# Antibody edits against a DNA ligase BRCT domain

Target, the BRCT domain of Roseiflexus sp. DNA ligase: SRGNALAGKTFVITGTLPSMSREEASALITAHGGKVSGSVSKKTDYLVIGAEPGGTKFAKAQELGIPMIDEAGLLALIGSGRTADDQATPA

Starting antibody Fv, numbered sequentially along each chain: VH: EVQLVESGGGLVQPGGSLRLSCAASGFTIRNYDMSWVRQAPGKGLEWVATIYKNIRTTYYLDSVKGRFTISRDSSKNTLYLQMNSLRAEDTAVYYCAPIKKNRFDYWGQGTLVTVSS VL: DIQMTQSPSSLSASVGDRVTITCKASQNIDEYLAWYQQKPGKAPKTLIYLSSKLETGVPSRFSGSGSGTDFTLTISSLQPEDFATYFCLQVDVKGGTFGQGTKVEIK

The predicted pose of the binder on its target:
Amino acid sequence: SRGNALAGKTFVITGTLPSMSREEASALITAHGGKVSGSVSKKTDYLVIGAEPGGTKFAKAQELGIPMIDEAGLLALIGSGRTADDQATPA
Amino acid sequence: EVQLVESGGGLVQPGGSLRLSCAASGFTIRNYDMSWVRQAPGKGLEWVATIYKNIRTTYYLDSVKGRFTISRDSSKNTLYLQMNSLRAEDTAVYYCAPIKKNRFDYWGQGTLVTVSS
Amino acid sequence: DIQMTQSPSSLSASVGDRVTITCKASQNIDEYLAWYQQKPGKAPKTLIYLSSKLETGVPSRFSGSGSGTDFTLTISSLQPEDFATYFCLQVDVKGGTFGQGTKVEIK
Repeated sequence: SRGNALAGKTFVITGTLPSMSREEASALITAHGGKVSGSVSKKTDYLVIGAEPGGTKFAKAQELGIPMIDEAGLLALIGSGRTADDQATPA
Repeated sequence: EVQLVESGGGLVQPGGSLRLSCAASGFTIRNYDMSWVRQAPGKGLEWVATIYKNIRTTYYLDSVKGRFTISRDSSKNTLYLQMNSLRAEDTAVYYCAPIKKNRFDYWGQGTLVTVSS
Repeated sequence: DIQMTQSPSSLSASVGDRVTITCKASQNIDEYLAWYQQKPGKAPKTLIYLSSKLETGVPSRFSGSGSGTDFTLTISSLQPEDFATYFCLQVDVKGGTFGQGTKVEIK
């Protein structure tokens, strides 16, 4: 892998991301040391939400208190230094 | 300790505009997913709009898309609902509420919006 | 989108009665349903979440059950303070869908 910014972290993707396919997002996560899972569990570190996300993955993430982010949030986890006055901050 | 105070309601003609405010205390609004929920007089509850803490996309009831905008101002710890092109069917008490663990955790007292000729 | 159909729309009952209210979802929502109580002029109050979990401070006479599409709220012995309107809520990314409500009135 080219990096390890996401090492030890597990992601679930739901919905369609604005600038990349689900496959591209999975490859990006994996390339930075993360794992992608098909279902939300207590081991999930982030739910990545795109357009028209599936309702049950969302509800499960809320139940388990799993942080929810969008594509911009995912990219911020990979890169450093994001200027966002009204954007979500990492927990 | 947690309090939510809605304001900005009133009487407005069809086609008019109002901006509702929800001032929060006891917690930082930017750290929570927040919704507006409304209730027409004598009727049931209807979800209106949601803003998530870590997601740029805001979500709306289909009948209000394009007319209503949810936003927040972290410096004032306040949630807003900008309501444009108001219709009679928008008449309701409007509540704001944070979302936690598959439910609305706390509710404000609501602010009444009446849309009438 | 998911439709929530709540039954009955109203009922009359006496103190001490067992009251049952149902909600039906138009498609599977697993256990992701909450029940709310609302008294006139007041904001709603959560009773039950995740279909069957009792919210803090809610009396044990309230209980919830069901999964998938069919859900039930039960009040085992109705008290004077329980005369109110009850709503179910299915929560999703758009915010959620409420049932139309059940008004529980004094007989």

All structures and binding effects described here come from computer prediction, not from experiments.

## Candidate 1

How do heavy N54I (CDR-H2) and N102G (CDR-H3) affect the starting design, our baseline?

Prediction: The calculation strongly disfavors them and finds no reliable pose. In the baseline, heavy Asn54 rests against target Ile69, while heavy Asn102 hydrogen-bonds to the backbone of target Ala59 and Glu63. Glycine cannot supply side-chain hydrogen bonds, though either edit could be responsible.

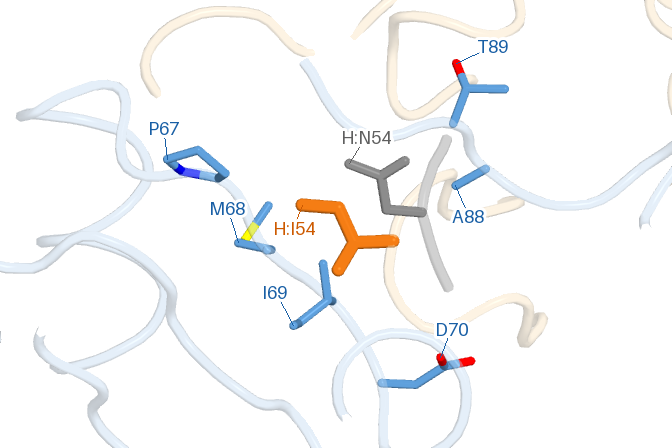
Heavy N54I overlaid on the baseline pose near target Met68 and Ile69, with the old side chain gray, the new orange and target residues blue. Only one of the repeated predictions is pictured each time, with dashes for its possible hydrogen bonds; some don't hold up in repeat predictions, and the text doesn't count them.

## Candidate 2

What about heavy N54L and I99L with light D30R (CDR-L1)?

Prediction: A far weaker binder is expected, with no dependable pose. Heavy Ile99 and light Asp30 only graze target Gln62 and Thr56, respectively. Both hydrophobic replacements of heavy Asn54 have fared badly, hinting that it should stay polar, but neither was tried alone.

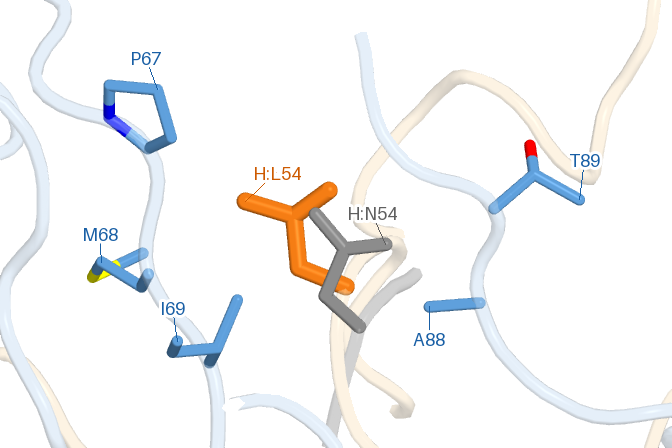
Heavy N54L overlaid on the baseline pose near target Met68 and Ile69.

## Candidate 3

What follows from heavy D105V (CDR-H3) and light V93P (CDR-L3)?

Prediction: Binding is about as likely as before, by the model, and the baseline stays. Heavy position 105 makes no lasting target contact. Light Pro93 keeps valine's packing on target Pro53 and Phe58 and adds Gly55, suggesting that another small nonpolar residue serves equally well.

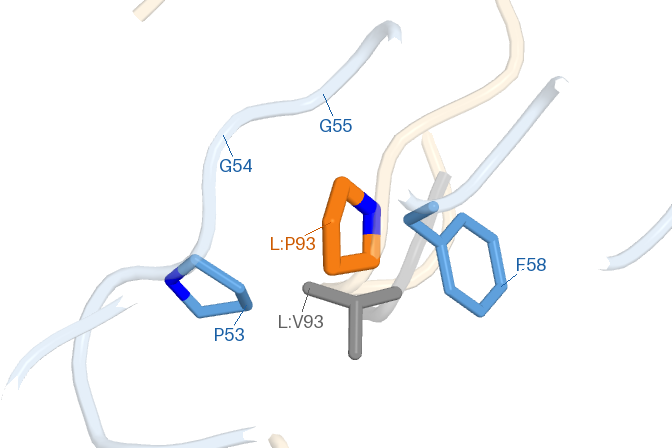
Light V93P beside target Pro53, Gly55 and Phe58.

## Candidate 4

How do heavy I55K (CDR-H2) and light V91T (CDR-L3) fare?

Prediction: This candidate is much less likely to bind, by the model, and has no trustworthy pose. Heavy Ile55 sits against target Ile49, Met68 and Ile69, a hydrophobic patch that probably suits a charge poorly. Light Val91 only brushes target Phe58.

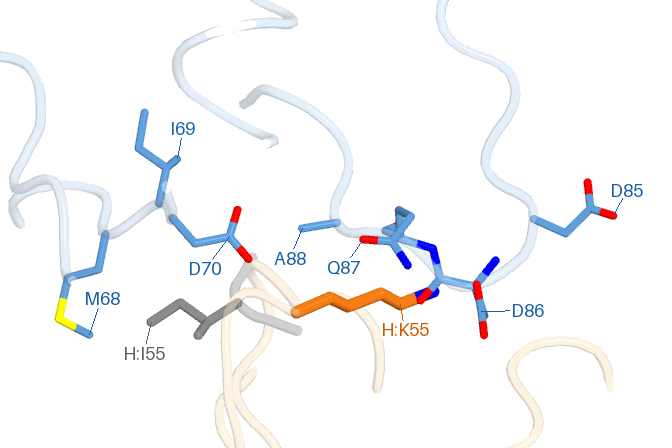
Heavy I55K overlaid on the baseline pose near target Met68, Ile69 and Asp70.

## Candidate 5

What happens with heavy I55S and light V93I?

Prediction: The pair is heavily disfavored by the calculation, again without a reliable pose. Light isoleucine preserves valine's chemistry, so suspicion falls on heavy Ser55. Like lysine, serine puts a polar group where the target seems to want hydrocarbon.

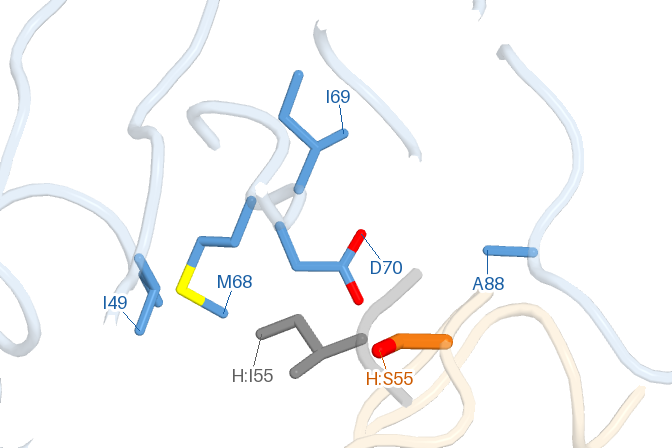
Heavy I55S overlaid on the baseline pose near target Ile49, Met68 and Ile69.

## Candidate 6

What do light V91I and D92Y, both in CDR-L3, do?

Prediction: A stronger binder is expected, and it becomes the baseline. Light Asp92 only skimmed target Phe58, whereas Tyr92 packs against target Gly55 and Thr56 and hydrogen-bonds to Thr56. Light Ile91 makes little contact.

The pose shifts: light Lys94 gains target Pro53 and Phe58, while heavy Tyr52 loses Phe58 and Met68, and heavy Asn54 loses Ile69. The light-chain gains apparently outweigh these losses.

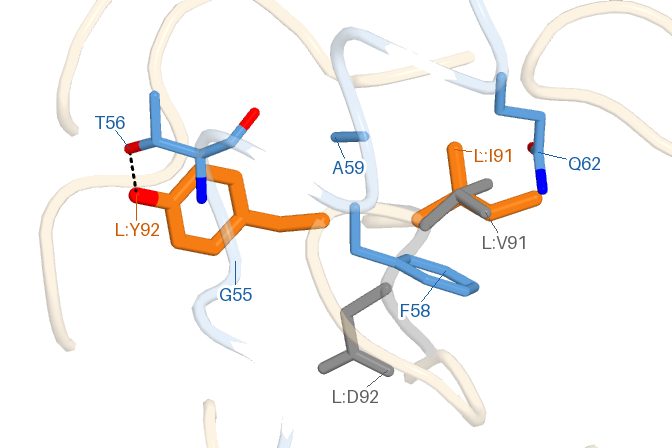
Light D92Y and V91I near target Gly55, Thr56, Phe58 and Ala59.

## Candidate 7

How does the baseline respond to heavy T57Q (CDR-H2) and light V93F?

Prediction: The calculation disfavors this combination. Heavy Gln57 adds a hydrogen bond to the backbone of target Gly50, and heavy Tyr52 regains target Phe58. Light Phe93, despite its size, merely grazes target Pro53, Gly55 and Phe58. The contacts leave the decline unexplained.

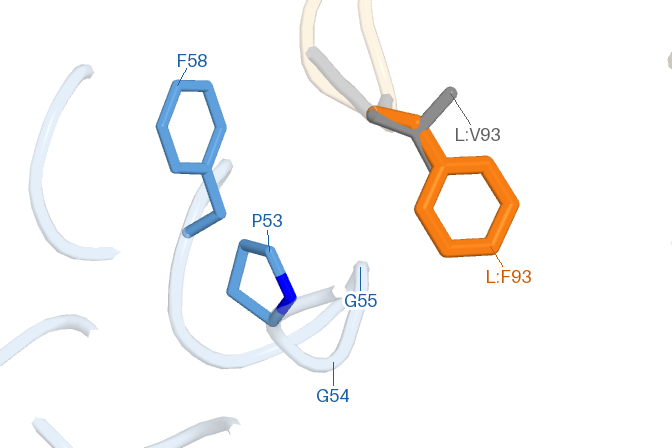
Light V93F near target Pro53, Gly55 and Phe58.

## Candidate 8

What if light V93F accompanies heavy K100E (CDR-H3)?

Prediction: By the model, binding is less likely. Heavy position 100 has no persistent contact either way. Light Phe93 packs on target Pro53, and heavy Arg56 gains a salt bridge with target Asp70. However, light Lys94 loses Pro53 and heavy Asn102 loses a backbone hydrogen bond to target Gln62, which may offset those gains.

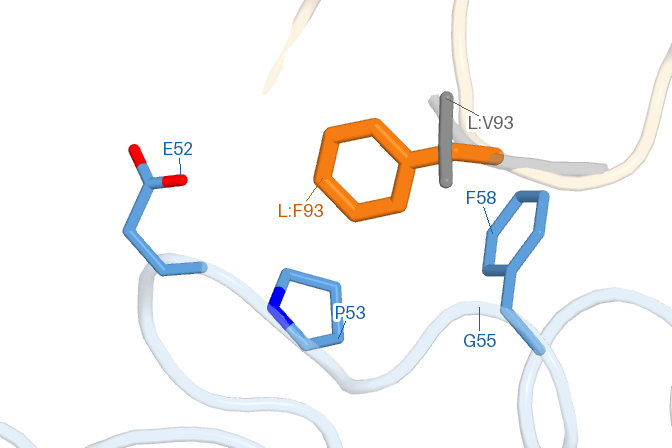
Light V93F near target Glu52, Pro53 and Phe58.

## Candidate 9

And light V93F together with light Y92N?

Prediction: The calculation favors this candidate, making it the baseline. Light Asn92 gives up tyrosine's bonds to target Thr56, but light Phe93 now packs against target Ile49, Pro53 and Phe58. Heavy Tyr52 and Asn54 recover their original contacts, while light Lys94 loses its packing. A smaller neighbor may let the phenyl ring settle into this hydrophobic patch.

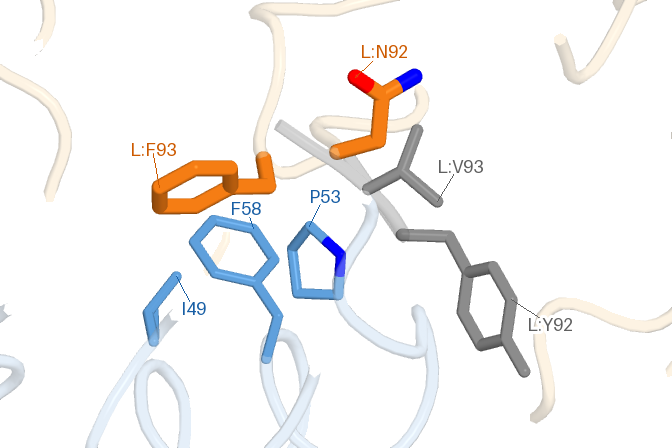
Light Y92N and V93F near target Ile49, Pro53 and Phe58, with the earlier binder overlaid on the candidate's pose.

## Candidate 10

What comes of heavy T57Y with light D30E and F93E?

Prediction: Expect a much weaker binder. In a shifted pose, heavy Tyr57 reaches target Ile49, Gly50 and Ala51, and light Glu30 hydrogen-bonds to target Thr56. However, heavy Tyr52 loses target Met68, and light Glu93 loses Ile49. Its charge against target Pro53 and Phe58 is a plausible cost.

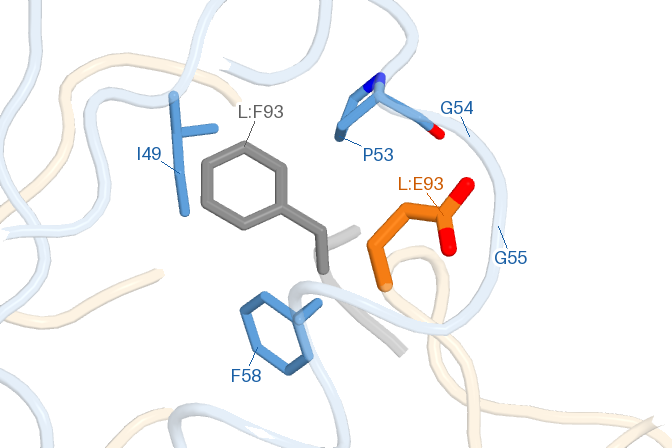
Light F93E near target Ile49, Pro53 and Phe58.

## Candidate 11

How do heavy N102D and light Y32I (CDR-L1) perform?

Prediction: Binding becomes far less likely, by the model, and no convincing pose emerges. Heavy Asn102 and light Tyr32 both hydrogen-bond to the target helix bearing Ala59 and Glu63. Neither replacement side chain normally donates hydrogen bonds, and aspartate may also repel Glu63.

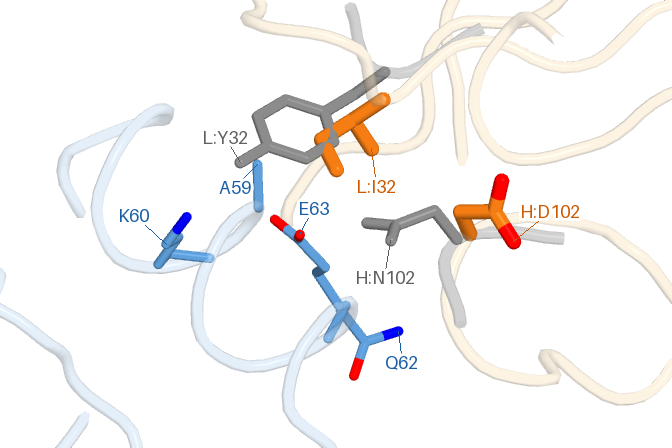
Light Y32I and heavy N102D near target Ala59, Gln62 and Glu63.

## Candidate 12

What is the effect of heavy T57Q and K101Q (CDR-H3) with light E31K (CDR-L1)?

Prediction: This candidate is more likely to bind, by the model, and takes over as baseline. Light Glu31 sat near the like charge of target Glu63; Lys31 forms a salt bridge with it. That is the likeliest cause, since heavy Gln57 makes no stable contact and heavy Gln101, like the lysine before it, only brushes target Gln62 and Glu63.

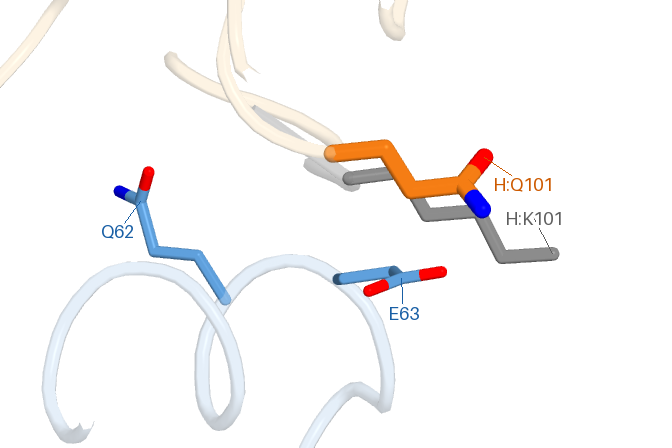
Heavy K101Q near target Gln62 and Glu63.

## Candidate 13

Where do heavy R30L (CDR-H1) and Y52F (CDR-H2) lead?

Prediction: The calculation disfavors them sharply. Heavy position 30 makes no lasting contact. Heavy Phe52 keeps target Phe58 but loses Met68, as does heavy Ile55. Tyrosine's hydroxyl may help seat this loop, although the edits are not separated.

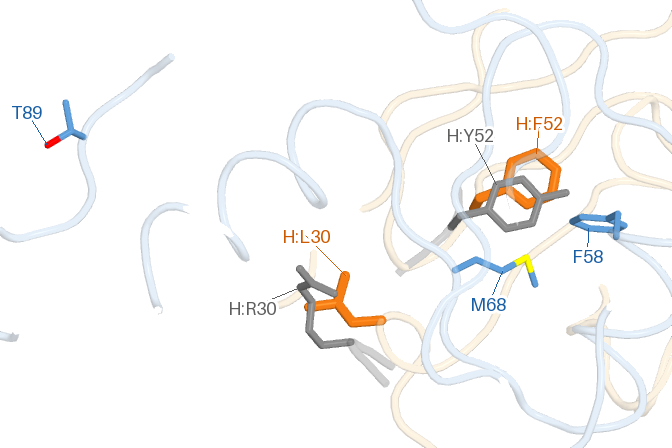
Heavy Y52F and R30L with target Phe58, Met68 and Thr89.

## Candidate 14

What results from heavy R30Y with light Y32H and K94H?

Prediction: A far weaker binder is expected. Light His32 still hydrogen-bonds to target Glu63 but no longer packs against it. Light His94 trades lysine's salt bridge with target Glu52 for simple packing, and heavy Ile55 loses target Ile49. These losses may explain the drop, although replacing heavy Arg30 could matter despite its lack of contacts.

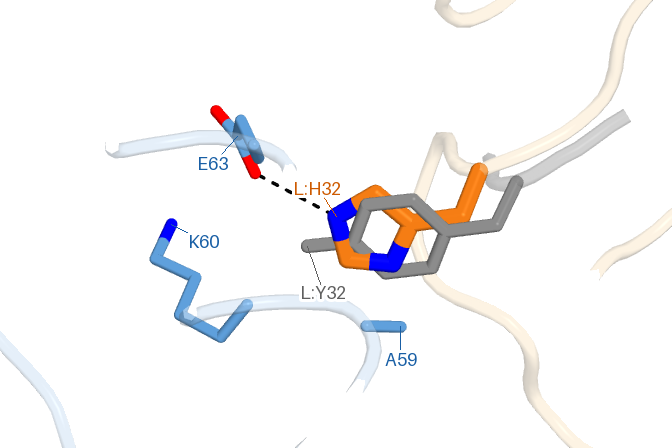
Light Y32H near target Ala59, Lys60 and Glu63.

## Candidate 15

How do light G95S and G96S (CDR-L3) compare with the baseline?

Prediction: The calculation favors them, and both are kept. Neither position contacts the target consistently, before or after. The pose shifts, with heavy Ile99 gaining packing on target Gln62 and heavy Asn102 on Gln62 and Glu63. Serine, less flexible than glycine, may act indirectly by reshaping the loop.

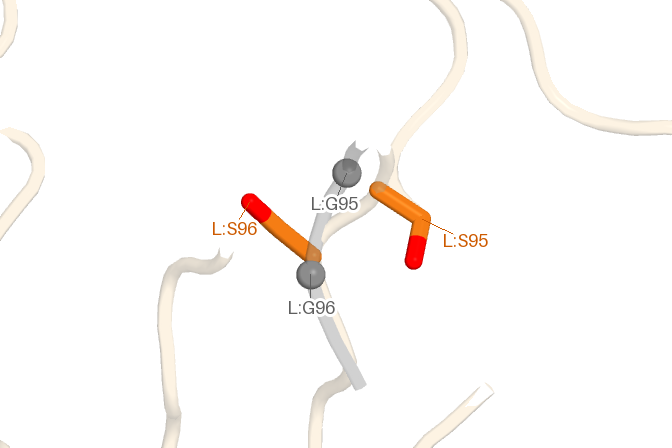
Light G95S and G96S, with no target residue close enough to be drawn.

## What the predictions favor

Candidate 15 is the best overall, expected to be a much stronger binder than the start, with a confidently modelled interface. It carries heavy T57Q and K101Q and light E31K, V91I, D92N, V93F, G95S and G96S.

Final sequence: VH: EVQLVESGGGLVQPGGSLRLSCAASGFTIRNYDMSWVRQAPGKGLEWVATIYKNIRQTYYLDSVKGRFTISRDSSKNTLYLQMNSLRAEDTAVYYCAPIKQNRFDYWGQGTLVTVSS VL: DIQMTQSPSSLSASVGDRVTITCKASQNIDKYLAWYQQKPGKAPKTLIYLSSKLETGVPSRFSGSGSGTDFTLTISSLQPEDFATYFCLQINFKSSTFGQGTKVEIK

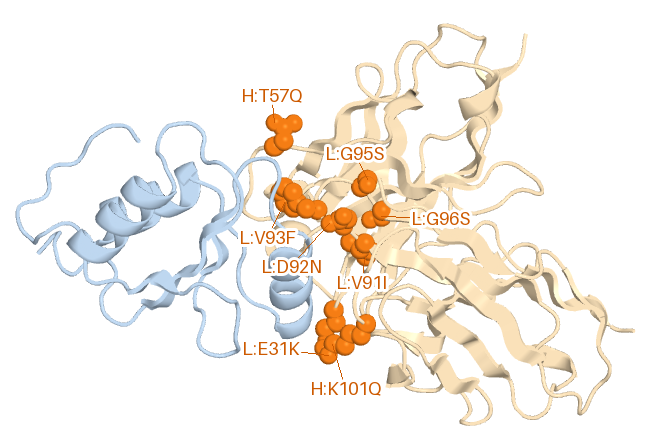
The final complex, with the target pale blue, the binder pale orange and side chains that differ from the start as orange spheres.

The predictions favor hydrophobic cover on target Ile49, Pro53, Phe58, Met68 and Ile69, supplied by heavy Tyr52 and Ile55 and light Ile91 and Phe93. Light Phe93 is favored alongside Asn92 rather than Tyr92. The target helix around Ala59, Gln62 and Glu63 suits hydrogen-bond donors, heavy Asn102 and light Tyr32. Light Lys31 and Lys94 complement target Glu63 and Glu52, while heavy Asn54 rests on target Ile69 and the heavy Arg56 backbone bonds to target Asp70.

The predictions argue against polar residues at heavy 55, hydrophobic ones at heavy 54, charge at light 93 and acids near target Glu63. They also discourage replacing heavy Tyr52, heavy Asn102 or light Tyr32. Every candidate combines edits, so these position-level preferences remain inferences.